Designing a minibinder against recombination endonuclease VII

The target is Streptomyces recombination endonuclease VII: MCGLQGRLWRGGRYEVGFKQYGEGRICNECTRITNAKSNLRAGYGLTFDDIARMLAEQDHACATCRRPFTTVDTADFRMGDANVDHCHARGHHRGLLCMSCNIALGKVMDNVETLRRMIAYLEA

The starting binder is: SEEEIREFIKNDFELMFEYSEEVVEGGADEDQIEYLKNMHDNLLDYAEDYLSDEDLEEYADRADEILN

Co-folded model of the target and the binder:
């Protein structure tokens, strides 16, 4: 147990009345890390080691628009501005995207033919 | 800067809420809902260091209204 009082978040992730140290309670930071790991595993079947590998493969940038990620920190268990591709809810993920690119692909339902038509339209 | 990051996060929330509403209105299945919930939770975790507790609670409540 780290023995430090962490930041308390009062909204939707925790019930009101957060945990305290020194009475068998878990610190807020330890809880954040546990939840971050659990969310990544439960939601995507991934670990932060997997995220670190993907970041290295993508040069720490969005896989499509190439905007550099600036707030992802796998050593501190933070996804930050990196988002797991929405492609599947199971362990088949194409990479890490910024929010804008992830949503853009979602809005076209990953339809490659639609994307090709959009490219042709812009080039006309 | 921290202010630029805060504005990025708020913009990302609005994009995410709009998209989530479209998906739900279009008849999202369980896998799509679970993915959206994870996306909202990740953005809230990202926002924790930058937004006020009031903004975080508001965004968490909006996510619950859309997805639950």
């Amino acid at each position: 147990m780290c023995g430090l009082q962490g930041r308390l978040w009062r909204g939707g992730r925790y019930e009101v009345g957060f945990k305290q140290y020194g009475e068998g309670r878990i610190c807020n930071e330890c809880t954040r890390i546990t939840n971050a790991k659990s969310n990544l595993r439960a939601g995507y079947g991934l670990t932060f080691d997997d995220i670190a590998r993907m970041l290295a493969e993508q040069d720490h940038a969005c896989a499509t628009c190439r905007r550099p990620f600036t707030t992802v920190d796998t050593a501190d268990f933070r996804m930050g501005d990196a988002n797991v591709d929405h492609c599947h809810a199971r362990g088949h993920h194409r990479g890490l995207l910024c929010m804008s690119c992830n949503i853009a692909l979602g809005k076209v339902m990953d339809n490659v033919e639609t994307l090709r038509r959009m490219i042709a339209y812009l080039e006309a | 800067s921290e202010e630029e990051i805060r504005e990025f996060i708020k913009n990302d929330f609005e994009l995410m809420f709009e998209y989530s509403e479209e998906v739900v209105e279009g008849g999202a299945d369980e896998d799509q809902i679970e993915y959206l919930k994870n996306m909202h939770d990740n953005l809230l975790d990202y926002a924790e260091d930058y937004l006020s507790d009031e903004d975080l609670e508001e965004y968490a409540d909006r996510a619950d209204e859309i997805l639950n």

All structures and outcomes described here are model predictions, and none has been tested by experiment.

What happens when the starting binder receives D12K in helix 1 and A60W in helix 3?

Result: A large predicted loss. Originally, binder Asp12 rests against target Met99, and binder Ala60 against target Trp9. The variant cannot be placed reliably on the target, so its contacts are unknown. The reversed charge, the much bulkier side chain or both could be responsible.

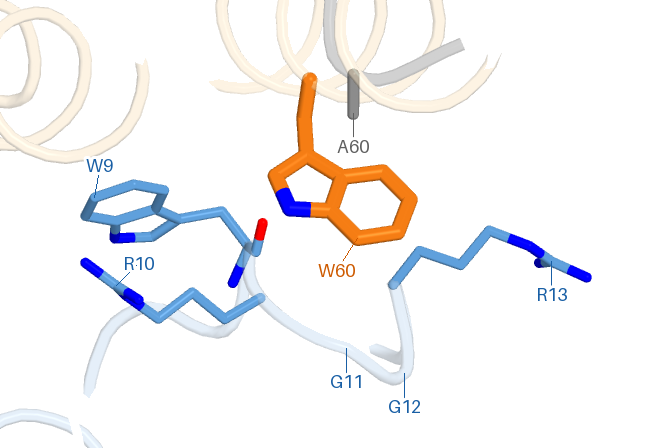
A60W near target Trp9 and Arg10, with the old side chain gray, the new one orange and target residues blue. In every panel, a dashed line is a polar contact in that particular model; a bond that most other predictions lack is treated as absent in the text.

How does the binder respond to L15D in helix 1?

Result: The edit is expected to reduce affinity. Binder Leu15 grazes target Ser100 and Ile103, while aspartate grazes only Ile103. The binder shifts, and its Glu22 loses a salt bridge to target Lys107. A charged group probably sits poorly beside the nonpolar isoleucine.

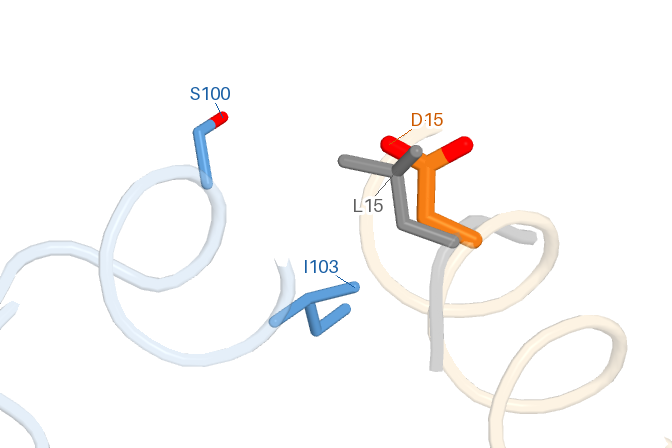
L15D beside target Ser100 and Ile103.

What comes of removing a charge from helix 3 with E57Q?

Result: The edit is predicted to be neutral. Binder Glu57 has no lasting target contact, whereas glutamine hydrogen-bonds to the backbone of target Tyr14 and lies against Tyr14 and Val16. As the binder moves, its Met16 also meets target Ile103, and its Leu56 meets target Tyr14. Added contacts need not improve a design, and the edit is not kept.

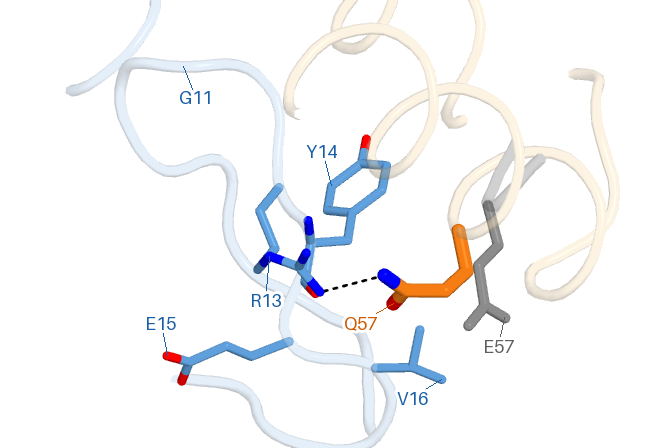
E57Q with target Tyr14, Glu15 and Val16.

What if D49W in helix 2 is paired with A60T?

Result: This variant ranks lower than the starting binder. Binder Asp49 forms salt bridges with target Arg7 and Arg78, but tryptophan only leans on Arg78. Binder Thr60 merely brushes target Leu8 and Trp9, where alanine sat against Trp9. Binder Asn42 gains contact with target Met79. The missing salt bridges are a plausible cause, though neither edit is tested alone.

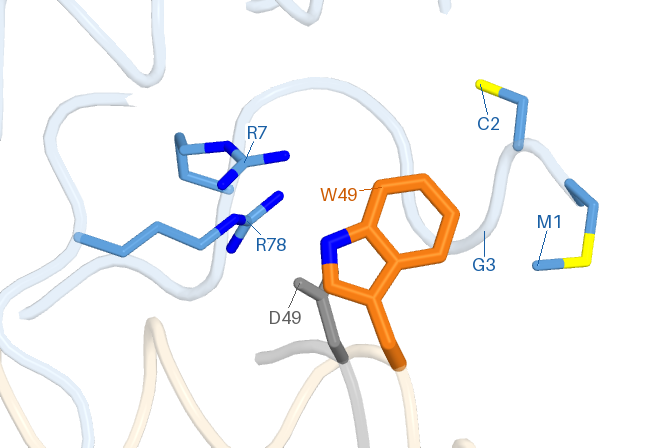
D49W near target Arg7 and Arg78.

What does L44F, an aromatic substitution in helix 2, do?

Result: It is expected to enhance affinity, and the variant becomes the running best. Binder Leu44 has no stable partner, while phenylalanine packs against target Trp9 and Tyr14. The binder resettles, bringing its Lys37 against target Trp9 and Arg10, and its His40 against Trp9. The larger, flat ring seems to suit this aromatic patch.

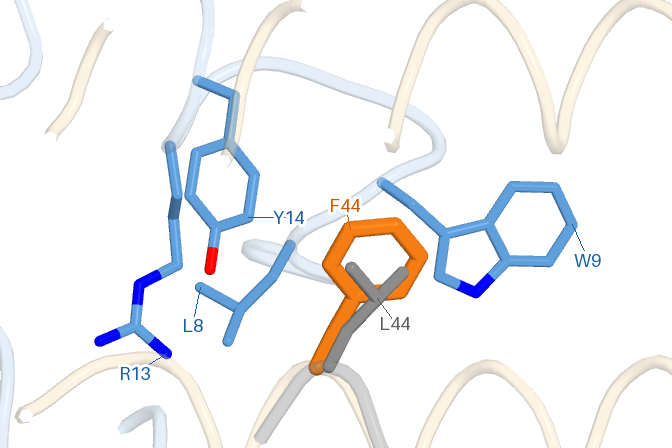
L44F with target Trp9 and Tyr14.

With Phe44 carried forward, how does F17I in helix 1 fare?

Result: It is predicted to be deleterious. Neither side chain at binder position 17 holds a contact with the target, so the effect is presumably indirect, perhaps through packing within the binder. In the altered pose, binder Asp45 gains a salt bridge and a backbone hydrogen bond with target Arg78, but binder Lys37 and His40 leave target Trp9, and Lys37 also leaves target Arg10.

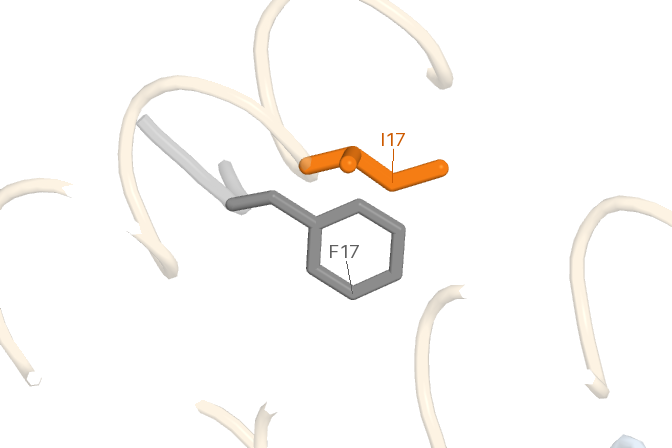
F17I, with no target residue near enough to be drawn.

What follows from combining H40F in helix 2 with D64E in helix 3?

Result: A predicted loss. Binder Phe40 rests on target Trp9 as histidine did. Binder Asp64 also lies against Trp9, but the longer glutamate only skims it and target Arg10, and binder Lys37 loses its contact with Arg10. Looser packing here may matter, although the two edits cannot be separated.

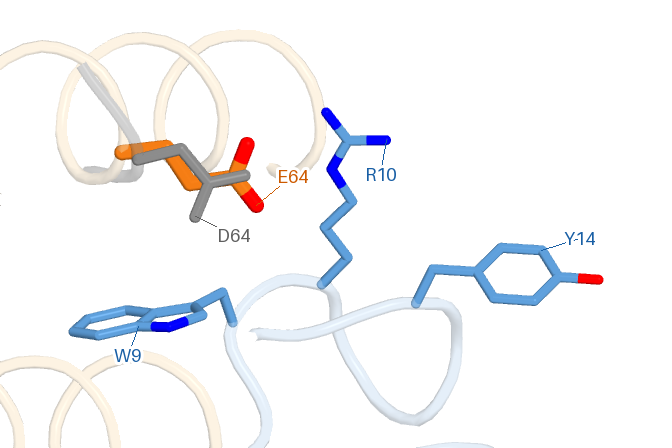
D64E near target Trp9, Arg10 and Tyr14.

How do M16K in helix 1 and D64H perform together?

Result: The pair is predicted to be strongly deleterious. In the running best, binder Met16 packs against target Met99 and binder Asp64 against target Trp9. No dependable bound arrangement emerges for the variant. Placing a charge in a nonpolar methionine contact could be costly, but the histidine may contribute too.

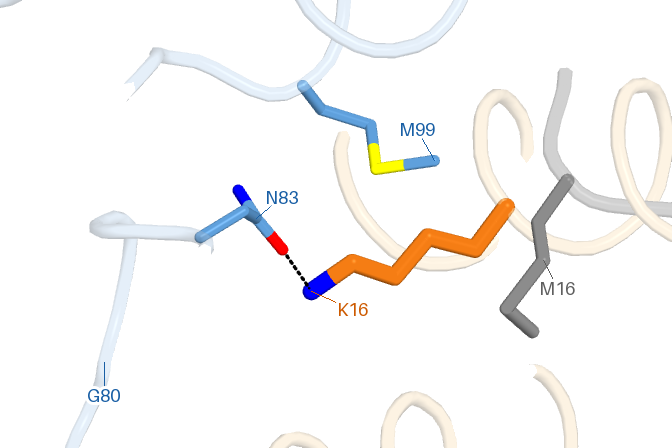
M16K with target Gly80, Asn83 and Met99.

What is the effect of two helix 2 edits, F44M and Y46F?

Result: They are expected to reduce affinity. Binder Met44 fails to keep the ring's contacts with target Trp9 and Tyr14. Binder Phe46 still sits against target Thr71, Gly80 and Asp81, but without tyrosine's hydroxyl it loses the hydrogen bond to Thr71. The salt bridge from binder Glu18 to target Lys107 also disappears. Either edit could account for the loss.

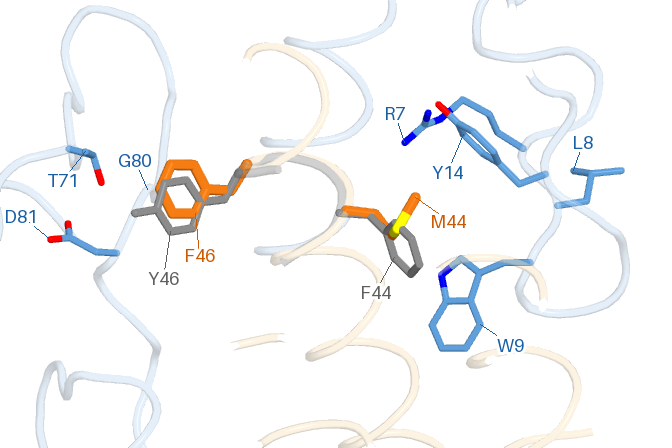
Y46F and F44M with target Trp9, Tyr14, Thr71, Gly80 and Asp81.

Where does a variant with Y35E in helix 2 and L56I in helix 3 rank?

Result: About level with the running best, which stays in place. Binder Tyr35 packs against target Tyr44 and His86 and hydrogen-bonds to target Asn102 and the backbone of Val84 and His86. Glutamate only grazes His86, and binder Ile56 drops leucine's contact with target Tyr14.

Elsewhere, binder Lys37 leaves target Trp9 and Arg10, binder Tyr19 gains a hydrogen bond to target His86, and binder Met39 trades target Met99 for His86. These gains may compensate, but the contacts do not readily explain the neutral outcome.

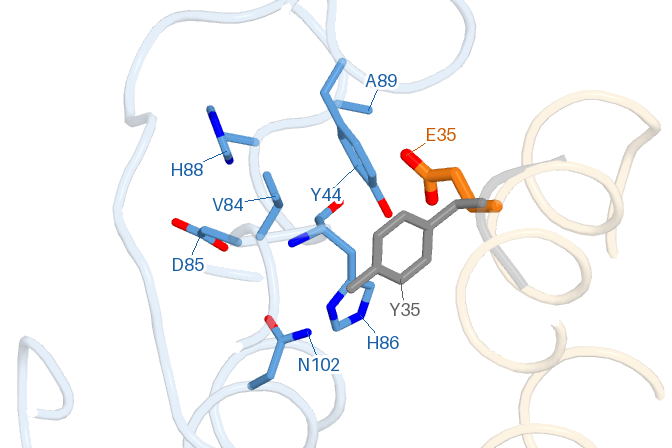
Y35E among target Tyr44, Val84, His86 and Asn102.

What happens with N38T in helix 2 alongside D64W?

Result: The variant ranks lower. Binder Asn38 touches target Asn39 and shares a backbone hydrogen bond with it. Threonine loses that bond while packing against target Asn39, Gly43 and Tyr44. Binder Trp64 finds no lasting partner, and the pose changes so that binder Lys37, His40 and Leu67 also part from target Trp9. This retreat from Trp9 may explain the outcome.

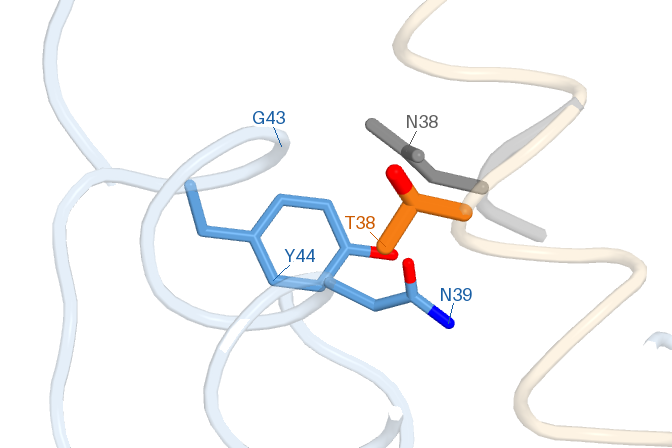
N38T beside target Asn39, Gly43 and Tyr44.

What difference does the added hydroxyl of F44Y make?

Result: The edit is predicted to be deleterious. The binder's new tyrosine keeps phenylalanine's contact with target Trp9 but not with Tyr14. The binder shifts, breaking its Glu18 salt bridge to target Lys107, its Tyr35 hydrogen bond to the target His86 backbone and its Lys37 contact with Trp9. An aromatic ring is apparently not enough, and a polar tip may fit poorly here.

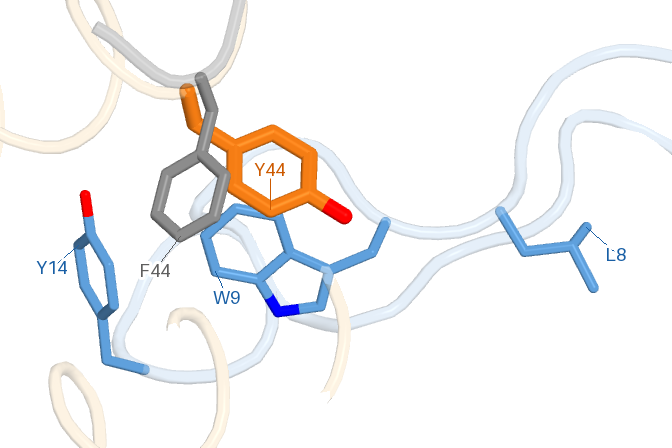
F44Y with target Leu8, Trp9 and Tyr14.

What if R6K in helix 1 accompanies F44L, which restores the original leucine?

Result: A predicted loss. Binder position 6 makes no persistent target contact with either side chain. Binder Leu44 reaches target Trp9 this time but not Tyr14, and binder Lys37 and His40 lose their hold on that patch. This agrees with the earlier comparison of leucine and phenylalanine alone.

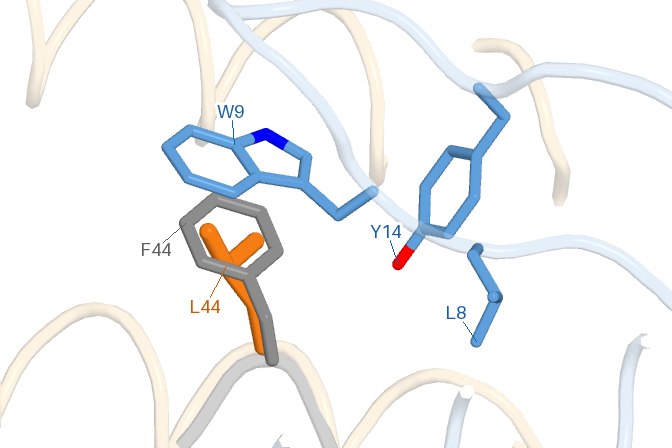
F44L near target Leu8, Trp9 and Tyr14.

And how does F44L fare when paired with D64E?

Result: It too ranks below the running best. Binder Leu44 again keeps target Trp9 and misses Tyr14, while binder Glu64 gives up aspartate's contact with Trp9. The binder moves, its Lys37 leaves target Trp9 and Arg10, and its Tyr35 loses the hydrogen bond to the target His86 backbone. Of the side chains tried at position 44, only phenylalanine engages both target rings, which may be its advantage.

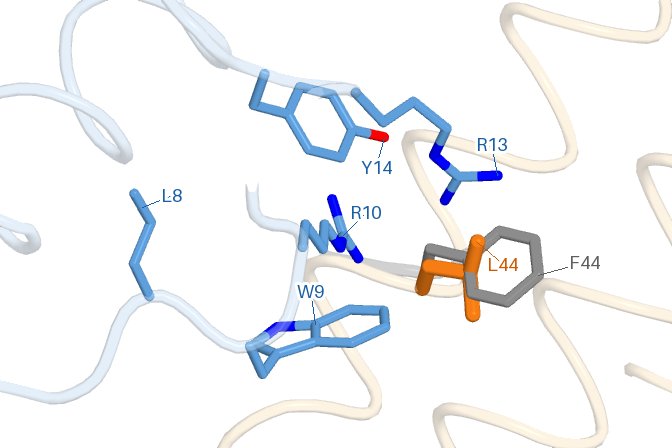
F44L with target Trp9, Arg10 and Tyr14.

What do F8E and N11A, both in helix 1, bring?

Result: A predicted gain, and both edits join L44F in the new running best. Binder Phe8 only brushes target Arg67, whereas glutamate forms a salt bridge with it. Position 11 has no regular target contact before or after. The pose adjusts, and target Arg10 loses its contact with binder Lys37 and its salt bridge with binder Asp41. The new charge pair is a plausible reason for the gain, but alanine also favors helices, and neither edit is isolated.

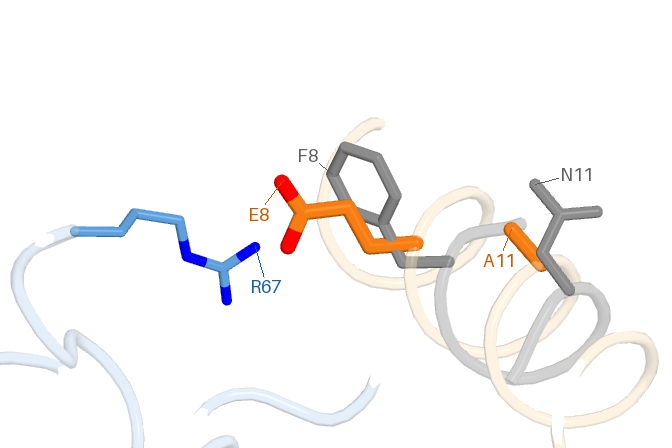
F8E and N11A with target Arg67.

How does K37Y in helix 2 affect this design?

Result: It is predicted to be neutral and is not kept. Binder Lys37 now has no steady partner, while tyrosine lies against target Gly11 and Gly12 in a shifted pose. Touching these glycines seems to add little.

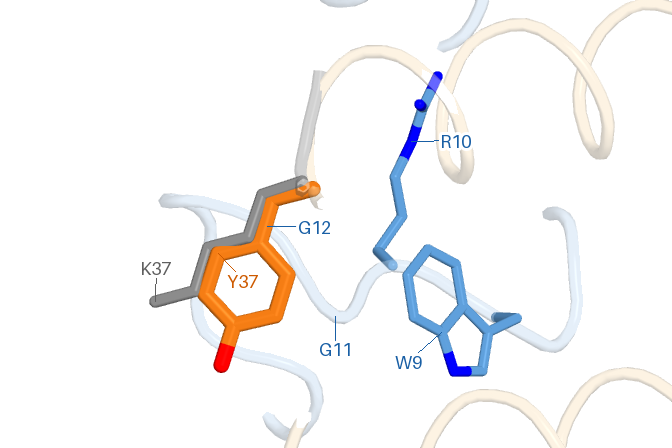
K37Y near target Gly11 and Gly12.

The best design overall carries F8E, N11A and L44F. It ranks far higher than the starting binder, and its interface is predicted with confidence.

Its sequence is: SEEEIREEIKADFELMFEYSEEVVEGGADEDQIEYLKNMHDNLFDYAEDYLSDEDLEEYADRADEILN

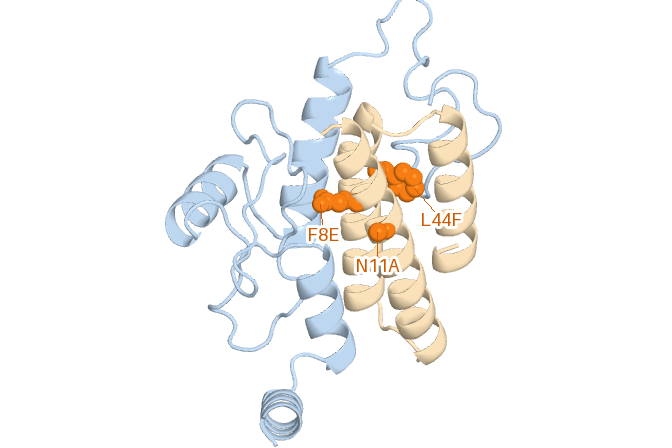
The final complex, with the target pale blue, the binder pale orange and side chains that differ from the start as orange spheres.

Against this target, the predictions favor nonpolar packing flanked by acidic side chains. Binder Leu15, Met16, Tyr19 and Met39, along with Asp12, cover the target helix bearing Met99, Ser100 and Ile103. Binder Glu8 pairs with target Arg67, binder Glu18 and Glu22 with target Lys107, and binder Asp49 with target Arg78. Tyrosines at binder positions 19, 35 and 46 combine packing with hydrogen bonds, although Tyr35 is replaceable in one paired variant.

At binder position 44, the predictions prefer phenylalanine to leucine or tyrosine. It meets target Trp9 and Tyr14 when introduced, but these are not among the final design's main contacts, so its role there is less certain. The predictions disfavor aspartate at 15 and isoleucine at 17. On the weaker evidence of paired edits, they also argue against lysine at 12 or 16, methionine at 44, and replacing binder Tyr46, Asp49, Ala60 or Asp64.